# Antibody Fv replacements at a Cas2 interface

The target is CRISPR-associated endoribonuclease Cas2 from unclassified Nitrospirota.

Target sequence: MLYMVCYDIGDDGRRREIQKVLEGYGSRVQYSVFDCEMSDLQYRRLREEILCRLNEAEDSVRFYPLCSACSRRIDAAGTGCIAEDDGFFMV

Starting Fv, numbered sequentially along each chain: VH: EVQLVESGGGLVQPGGSLRLSCAASGFTFSDYEFHWVRQAPGKGLEWVASITPSDSYTSYADSVKGRFTISADTSKNTAYLQMNSLRAEDTAVYYCARLNDVFSGGSIYLYFDYWGQGTLVTVSS VL: DIQMTQSPSSLSASVGDRVTITCRASQSIYDYRLAWYQQKPGKAPKLLIYSASRLASGVPSRFSGSRSGTDFTLTISSLQPEDFATYYCQQHWRNNRATFGQGTKVELK

Computed backbone of the complex, before any changes:
């Protein structure tokens, strides 16, 4: 199942760590948005790793599951994503 | 006791088909990922395919995509590899492996903890 | 997909030698996803190291793993007779995909 994972993380250090976790599950498509194609088991793993790093007072993360019908209807304009490089990226 | 037992290997002609089975016991089948990994004679390990039985999520190596189908029957605790349009380069010992995940220190560690004995597939004219 | 390039493909060594095997990932990966396996002829692989540097249960302390950038290294500090085998690195990646290095055969000189 495709998941769109959106995050708003207050601390630069925590944000980098959450981004590194997400890179193991999917691809960044915008500054704070990942597309992750995952099984139920991979989703549970991702949640465990993210929640362990989250500060509930400052941070938010949303996991939007997209069914096959909905994912086929995604409308993207422009490049629609942030190119990933070997360097450091901050949002 | 955790066990994985592969079966279904044999001799087949190019263009033929075989179905491999991986019978699992000693653990809850639907809690794990299962992978097929093959090894051609005198060669290294090559990952082939994976399945998560709980939601039937599958992935394939490019070398077998479109020819091989991985599946699982949770009621039989068995994973399957249907191999169609076999080629000489598919000749290998096929291993079934269980992927372990361990959550510790905020991270998930992933590795193959149990392997079957392997079943030989020979594709020869 | 992540490509794992392992070197050398084979080496000859004597008991007591220090042996180093390198595995290079085609792009950056997390340490949690990298494992090393030992395989002897006619047997299934056996886990040595997970998370790039953590020893599996029952594995002797002469085995160690490390990382520098995209390079992962398996080291045997003092080779023993039972260590003559083939060694593989392996990573687990997004979409339930896995990749093995080509293998390194360690032979008695």
């Amino acid at each position: 199942m495709l998941y769109m994972v959106c995050y708003d993380i207050g601390d630069d250090g925590r944000r980098r760590e959450i981004q590194k976790v997400l890179e193991g599950y999917g691809s960044r498509v915008q500054y704070s948005v990942f597309d992750c194609e995952m099984s139920d088991l991979q989703y549970r793993r991702l949640r465990e790793e993210i929640l362990c790093r989250l500060n509930e007072a400052e941070d938010s993360v949303r996991f939007y599951p997209l069914c096959s019908a909905c994912s086929r209807r995604i409308d993207a304009a422009g490049t629609g994503c942030i190119a990933e490089d070997d360097g450091f990226f901050m949002v | 006791e955790v066990q994985l037992v592969e079966s279904g290997g044999g001799l087949v002609q190019p263009g033929g088909s075989l179905r491999l089975s991986c019978a699992a016991s000693g653990f809850t089948f639907s809690d794990y990922e299962f992978h097929w990994v093959r090894q051609a004679p005198g060669k290294g390990l090559e990952w082939v395919a994976s399945i998560t039985p709980s939601d039937s999520y599958t992935s394939y190596a490019d070398s077998v995509k479109g020819r091989f189908t991985i599946s699982a029957d949770t009621s039989k605790n068995t994973a399957y590899l249907q191999m169609n349009s076999l080629r000489a380069e598919d000749t290998a010992v096929y291993y079934c492996a269980r992927l372990n995940d361990v959550f510790s220190g905020g991270s998930i560690y992933l590795y193959f903890d149990y392997w079957g004995q392997g079943t030989l597939v020979t594709v020869s004219s | 997909d992540i490509q794992m390039t392992q070197s050398p493909s084979s080496l000859s060594a004597s008991v007591g030698d220090r042996v180093t095997i390198t595995c290079r990932a085609s792009q950056s990966i997390y340490d949690y996803r990298l494992a090393w396996y030992q395989q002897k002829p006619g047997k299934a692989p056996k886990l040595l190291i997970y998370s790039a540097s953590r020893l599996a249960s029952g594995v002797p302390s002469r085995f160690s793993g490390s990382r520098s950038g995209t390079d992962f290294t398996l080291t045997i500090s003092s080779l023993q007779p039972e260590d003559f085998a083939t060694y593989y690195c392996q990573q687990h990646w997004r979409n339930n995909r896995a990749t093995f290095g080509q293998g390194t055969k360690v032979e008695l000189k």

Every structure and outcome here is a prediction, and none rests on measured binding.

## CDR-H3 and the light-chain loops

Trial 1 combines heavy-chain p.Tyr109Pro/p.Tyr111Gly with light-chain p.Tyr30Leu. Of these tyrosines, only Tyr30 has a steady contact, against target Lys20. The variant is predicted to bind far more loosely than the start, which remains the working design. No reliable pose emerges, so the cause is unclear.

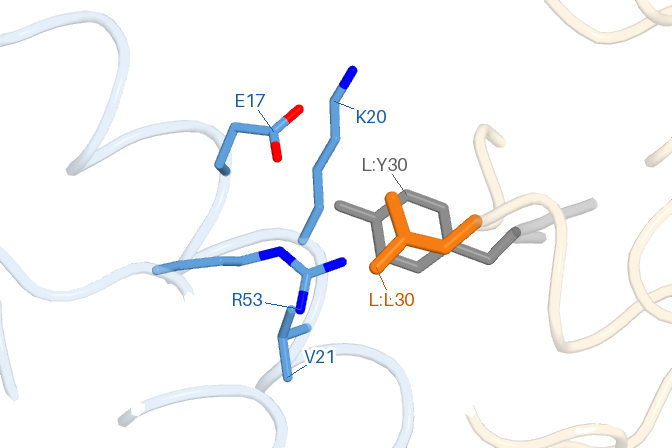
Light-chain p.Tyr30Leu near target Lys20 and Val21, with the old side chain gray, the new one orange and target residues blue. Each close-up shows one of several predicted models, with close polar atoms joined by dashes; the text counts only contacts that most of the models share.

Trial 2 makes heavy-chain p.Ile108Thr/p.Tyr109Ile and light-chain p.Arg94Lys. Ile108 rests on target Arg45 and Glu49, Tyr109 has no steady partner, and Arg94 hydrogen-bonds to target Glu23, Gly26 and Ser27. Predicted binding moves upward, and this becomes the working design. Thr108 keeps Arg45 and hydrogen-bonds to Glu49, while Lys94 keeps Gly26 and Ser27. A small hydroxyl may suit that charged helix face.

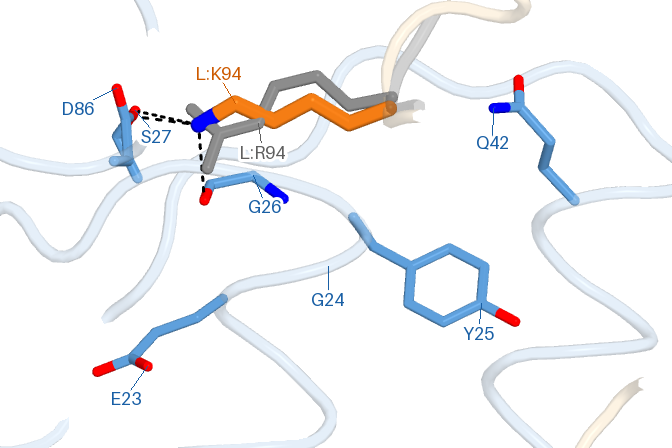
Light-chain p.Arg94Lys beside target Glu23, Tyr25, Gly26 and Ser27.

Trial 3 joins heavy-chain p.Tyr57Phe/p.Asn100Gly to light-chain p.Tyr30Phe/p.Asn95Ile. Tyr57 covers target Glu37 to Ser39, Tyr30 bonds to the backbone of target Lys20 and Gly24, Asn95 grazes target Glu37 and Gln42, and Asn100 has no steady contact. The computed result is a gain, and all four are kept. Phe57 covers the same stretch, and Phe30 lies on target Lys20 and Val21. Ile95 meets target Tyr25 and Gln42 and bonds backbone to backbone with Gly24. Added nonpolar contact plausibly outweighs the lost hydroxyl bonds.

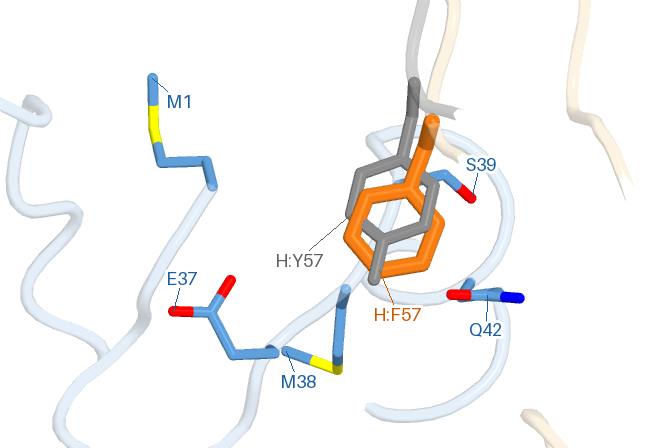
Heavy-chain p.Tyr57Phe beside target Glu37, Met38 and Ser39.

Trial 4 pairs heavy-chain p.Ile109Pro with light-chain p.Trp93Phe. Ile109 lacks a steady contact, while Trp93 lies over target Lys20, Glu23 and Gly24 and bonds to the Lys20 backbone. The Fv is expected to bind more avidly, and both are carried forward. Phe93 covers the same patch without that bond. Pro109 may stiffen CDR-H3, and its acceptance suggests that proline alone does not explain trial 1.

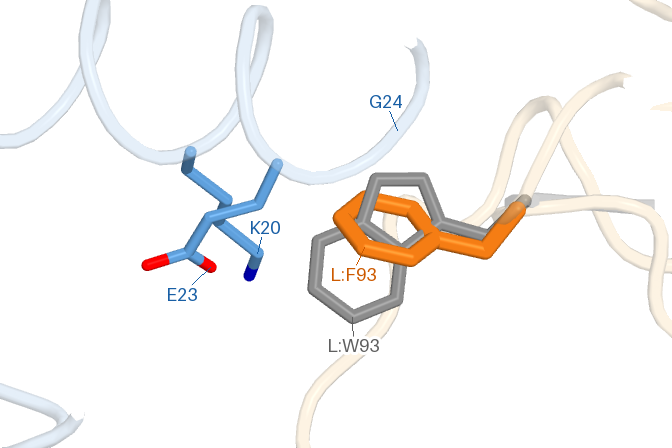
Light-chain p.Trp93Phe beside target Lys20, Glu23 and Gly24.

## Around the target's Arg45 helix

Trial 5 makes heavy-chain p.Phe103Gln/p.Ser107Tyr and light-chain p.Ile29Leu/p.Tyr32Asp. Phe103 leans on target Glu48 and Tyr32 hydrogen-bonds to target Glu49. Ser107 and Ile29 only brush target Arg53 and Lys20, respectively. The set sharply worsens modelled binding and is dropped. Gln103 and Asp32 hold nothing steadily, and heavy-chain Asp101 and Leu110 lose target Arg45. Removing both rings may loosen the hold on this helix.

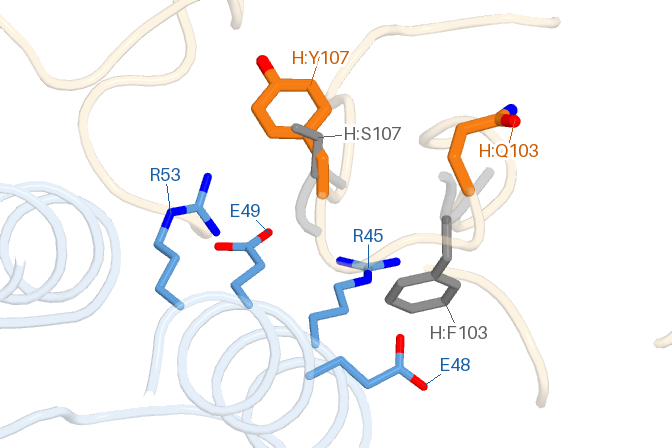
Heavy-chain p.Phe103Gln/p.Ser107Tyr near target Glu48, Glu49 and Arg53.

Trial 6 tries heavy-chain p.Glu33Asp/p.Asp101Gln/p.Phe103Leu with light-chain p.Phe93His. Both acids form salt bridges with target Arg45, and Glu33 also bonds to target Gln42. Phe103 meets target Glu48, and Phe93 covers target Lys20, Glu23 and Gly24. Binding is predicted to be much looser than in the working design. The shorter Asp33 keeps Arg45 but misses Gln42, Gln101 and Leu103 disengage, and His93 retains only Lys20. These losses probably add up.

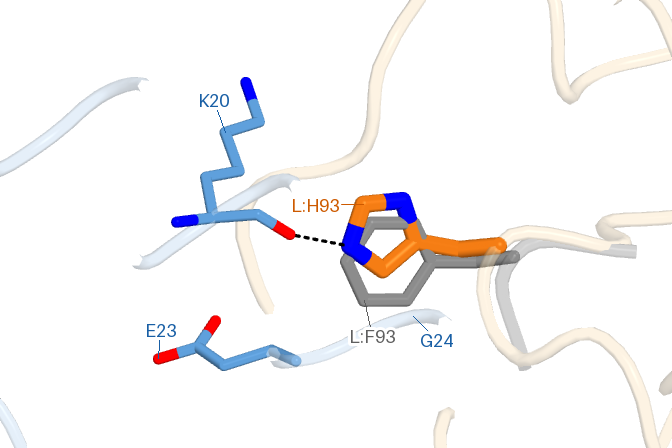
Light-chain p.Phe93His beside target Lys20, Glu23 and Gly24.

Trial 7 combines heavy-chain p.Glu33Gln/p.Gly106Pro/p.Leu110Trp with light-chain p.Ile29Lys. Glu33 and Leu110 engage target Arg45, the Gly106 backbone bonds to target Arg53, and Ile29 skims target Lys20. Computed binding heads steeply downward, so none is kept. The pose is uncertain, but lost charge and added bulk at Arg45 are possible causes.

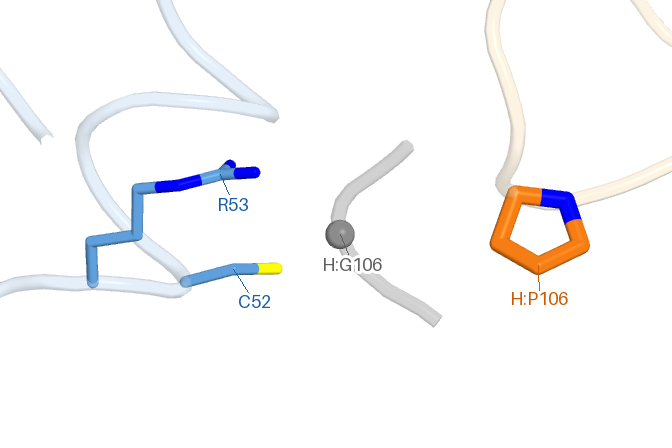
Heavy-chain p.Gly106Pro, overlaid on the working design's pose, near target Cys52 and Arg53.

Trial 8 makes heavy-chain p.Phe103Ser/p.Gly106Ser and light-chain p.Tyr32Gln/p.Lys94Arg. In that order, the old residues touch target Glu48, Arg53, Glu49 and the Glu23 backbone. The predicted consequence is a large loss, and the working design stands. No dependable pose results, though the rings removed are those of trial 5.

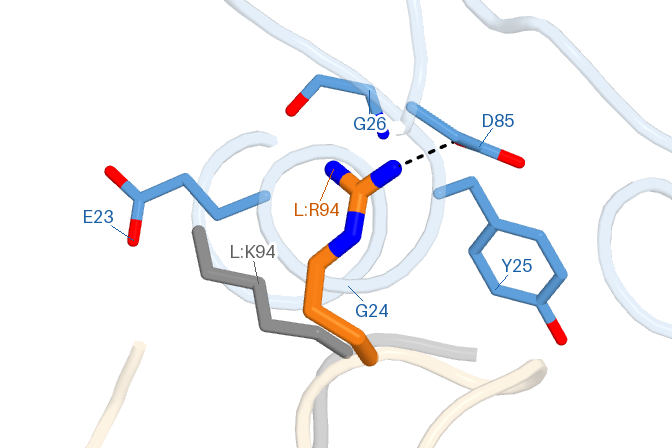
Light-chain p.Lys94Arg near target Glu23, Gly24 and Gly26.

Trial 9 joins heavy-chain p.Phe103Asn to light-chain p.Tyr32Lys/p.Ile95Val. The rings sit on target Glu48 and Glu49, and Ile95 meets target Gly24, Tyr25 and Gln42. The Fv is expected to bind far less avidly, and the set is discarded. Val95 preserves its contacts, but Asn103 and Lys32 find no steady partner, and heavy-chain Asp101 loses target Arg45. Even a positive charge apparently cannot stand in for the tyrosine beside Glu49.

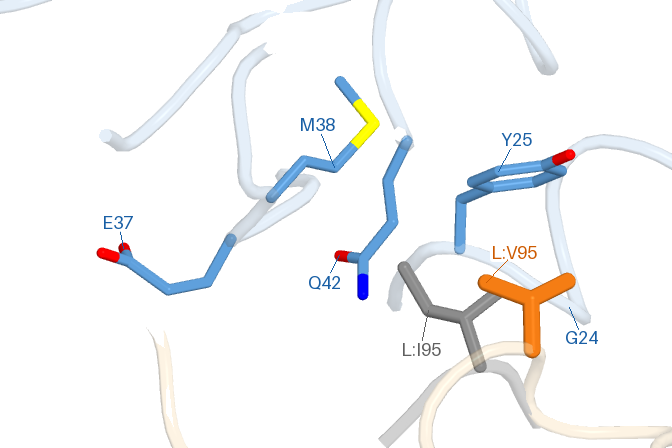
Light-chain p.Ile95Val beside target Gly24, Tyr25 and Gln42.

## CDR-H2 and the light-chain patch

Trial 10 makes heavy-chain p.Asp55Thr/p.Phe57Ile/p.Asp101Phe. Asp55 bonds to the target Asp40 backbone, Phe57 covers target Glu37 to Ser39 and Gln42, and Asp101 pairs with target Arg45. The set greatly worsens predicted binding and is not adopted. With no trustworthy pose, the loss of the flat ring at 57 is only one candidate reason.

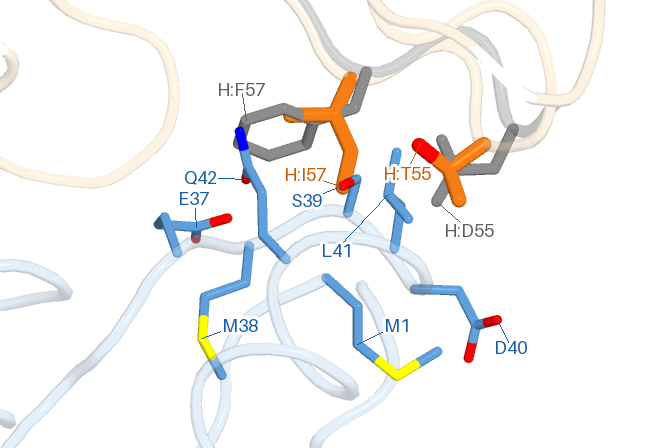
Heavy-chain p.Phe57Ile/p.Asp55Thr, overlaid on the working design's pose, near target Glu37, Ser39 and Asp40.

Trial 11 combines heavy-chain p.Phe57Tyr with light-chain p.Phe30Arg/p.Tyr32Thr/p.Arg33Glu. Phe57 lies along target Glu37 to Ser39, and Phe30 on target Lys20 and Val21. Tyr32 and Arg33 both engage target Glu49, the latter through a salt bridge. The modelled complex is far looser, leaving the working design unchanged. The pose is unresolved, but Glu33 near Glu49 and Arg30 near Lys20 could each bring like charges together.

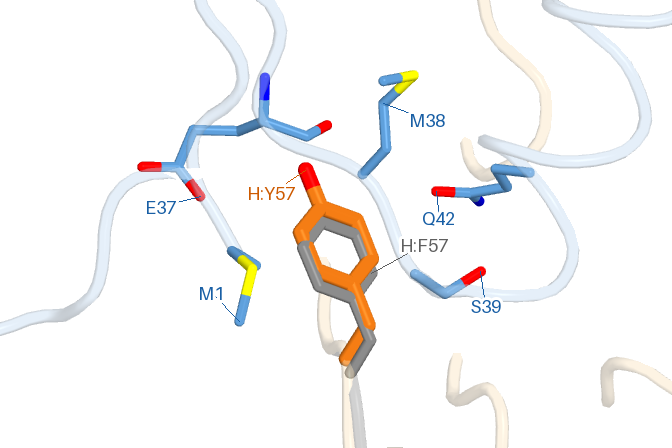
Heavy-chain p.Phe57Tyr, overlaid on the working design's pose, near target Glu37, Met38 and Ser39.

Trial 12 tries heavy-chain p.Phe103Tyr/p.Thr108Lys with light-chain p.Ser28Tyr. Phe103 touches target Glu48, Thr108 rests on target Arg45 and Glu49, and Ser28 hydrogen-bonds to target Lys20. Predicted binding falls sharply, and nothing carries forward. No pose is reliable, though larger side chains may crowd the interface and Lys108 could repel Arg45.

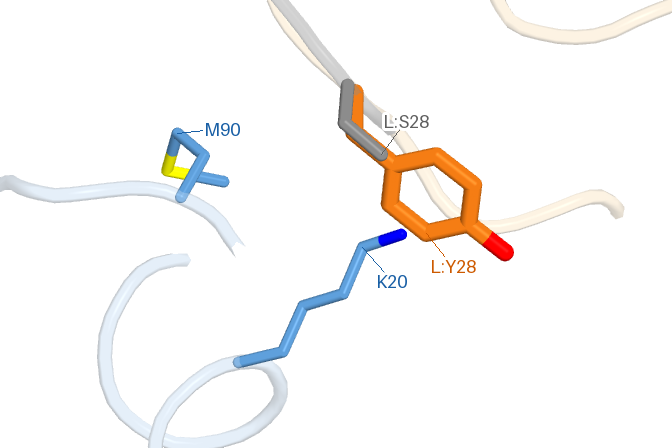
Light-chain p.Ser28Tyr, overlaid on the working design's pose, near target Lys20.

Trial 13 makes light-chain p.Ile29Ser/p.Phe93Trp/p.Ile95Asn. Ile29 brushes target Lys20, while Phe93 and Ile95 together cover target Lys20, Glu23 to Tyr25 and Gln42. The computed effect is a large loss, and the variant is set aside. The pose shifts, with Trp93 and Asn95, both starting residues, only grazing the target. The smaller ring and nonpolar neighbor probably help seat CDR-L3, although Ser29 could contribute to the loss.

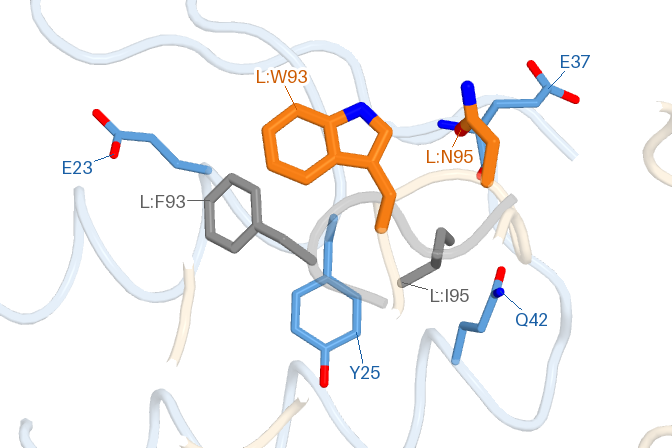
Light-chain p.Ile95Asn/p.Phe93Trp near target Glu23, Tyr25 and Gln42, with the old binder overlaid on the new pose.

Trial 14 makes light-chain p.Tyr32Asp/p.Phe93Asn/p.Ile95Thr. Tyr32 holds target Glu49, and the other two flank target Gly24. The Fv is predicted to bind much less avidly, so the working design stays. The pose shifts again: Asp32 and Asn93 lose contact, and Thr95 scarcely reaches Gly24. Small polar groups seem unable to replace this packing.

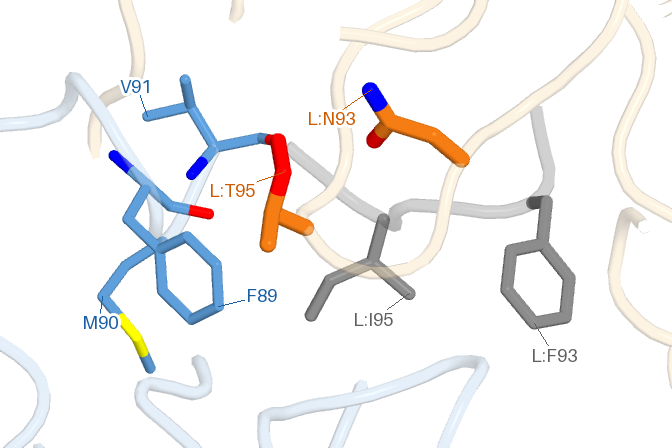
Light-chain p.Ile95Thr/p.Phe93Asn with target Phe89, Met90 and Val91, the old binder overlaid on the new pose.

## Around target Asp40 and Arg53

Trial 15 makes heavy-chain p.Thr52Val/p.Asp55Glu/p.Gly106Ile. Thr52 sits on target Ser39 and Leu41, Asp55 bonds to the target Asp40 backbone, and Gly106 bonds to target Arg53. The set worsens modelled binding and is dropped. Val52 and Ile106 keep those contacts, and Ile106 adds target Cys52. Glu55 gains a bond to the Leu41 backbone but brings its charge close to Asp40, a plausible penalty.

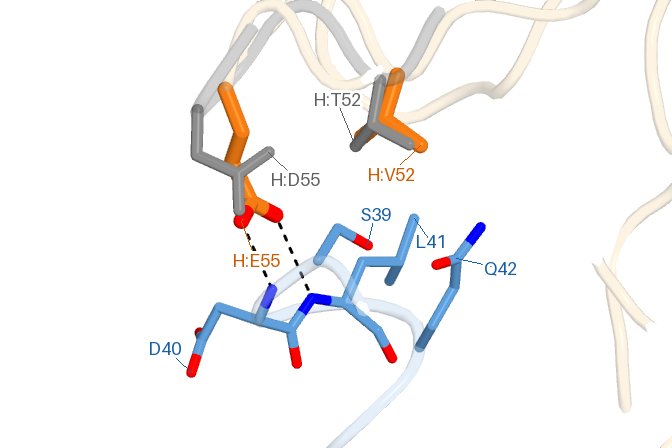
Heavy-chain p.Asp55Glu/p.Thr52Val beside target Ser39, Asp40 and Leu41.

Trial 16 makes heavy-chain p.Asp55Asn/p.Asp101Asn, at the acids contacting the target's Asp40 backbone and Arg45. Predicted binding is about indistinguishable from that of the working design, which is retained. The backbone bond and salt bridge disappear, while CDR-H3 gains contacts with target Arg44 and Glu48. These may compensate, so neither charge looks indispensable.

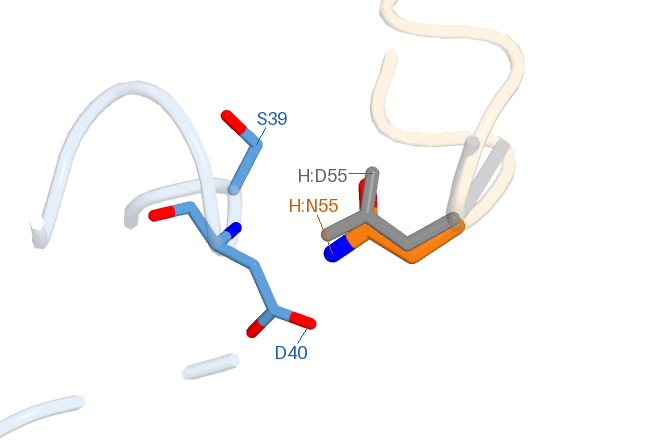
Heavy-chain p.Asp55Asn beside target Ser39 and Asp40.

Trial 17 joins heavy-chain p.Ser107Tyr to light-chain p.Ala56Gln/p.His92Asn. Ser107 skims target Arg53, and the others have no steady contact. Computed binding moves upward, and all three are kept. Tyr107 only brushes target Glu49 and Arg53, while light-chain Tyr32 gains a bond to Arg53. That bond also appears in weaker variants, so the contacts do not explain the gain.

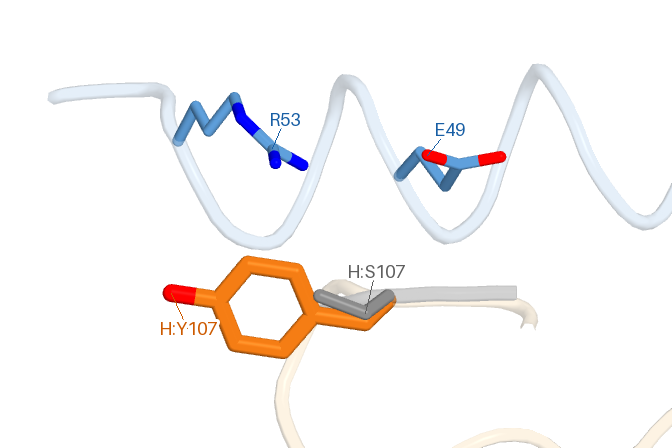
Heavy-chain p.Ser107Tyr near target Glu49 and Arg53.

## What the predictions favor

The best design carries the replacements of trials 2, 3, 4 and 17, and is predicted to bind far better than the start, with a confidently modelled interface.

Final sequence: VH: EVQLVESGGGLVQPGGSLRLSCAASGFTFSDYEFHWVRQAPGKGLEWVASITPSDSFTSYADSVKGRFTISADTSKNTAYLQMNSLRAEDTAVYYCARLGDVFSGGYTPLYFDYWGQGTLVTVSS VL: DIQMTQSPSSLSASVGDRVTITCRASQSIFDYRLAWYQQKPGKAPKLLIYSASRLQSGVPSRFSGSRSGTDFTLTISSLQPEDFATYYCQQNFKINRATFGQGTKVELK

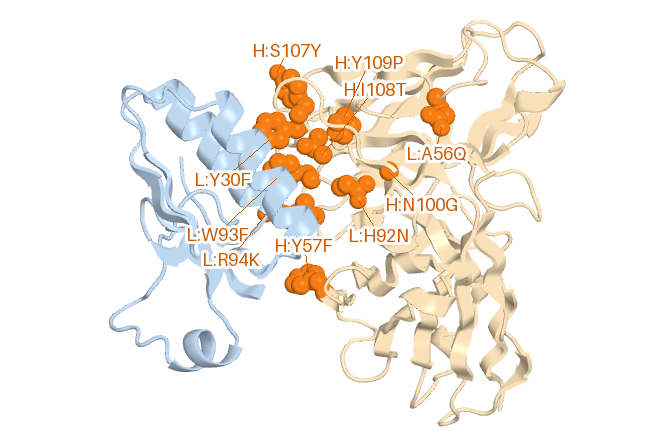
The whole complex, with the target pale blue, the binder pale orange and side chains that differ from the start as orange spheres.

Because replacements come in groups, preferences at single positions are inferences. On the target helix from Lys20 to Tyr25, the predictions favor nonpolar cover from light-chain Phe30, Phe93 and Ile95. Along target Glu37 to Ser39, they favor a flat ring, heavy-chain Phe57.

Target Arg45 suits heavy-chain Glu33, which also reaches Gln42, with Thr108 and Leu110 packed alongside. Heavy-chain Asp101 adds a salt bridge, though asparagine appears tolerable there. Target Glu48 and Glu49 suit heavy-chain Phe103 and light-chain Tyr32, backed by the positive charge of light-chain Arg33. Every variant replacing either ring is predicted to be far weaker.

The predictions disfavor small polar groups at light-chain 93 and 95, a longer acid beside target Asp40, and like charges facing target Lys20, Arg45 or Glu49.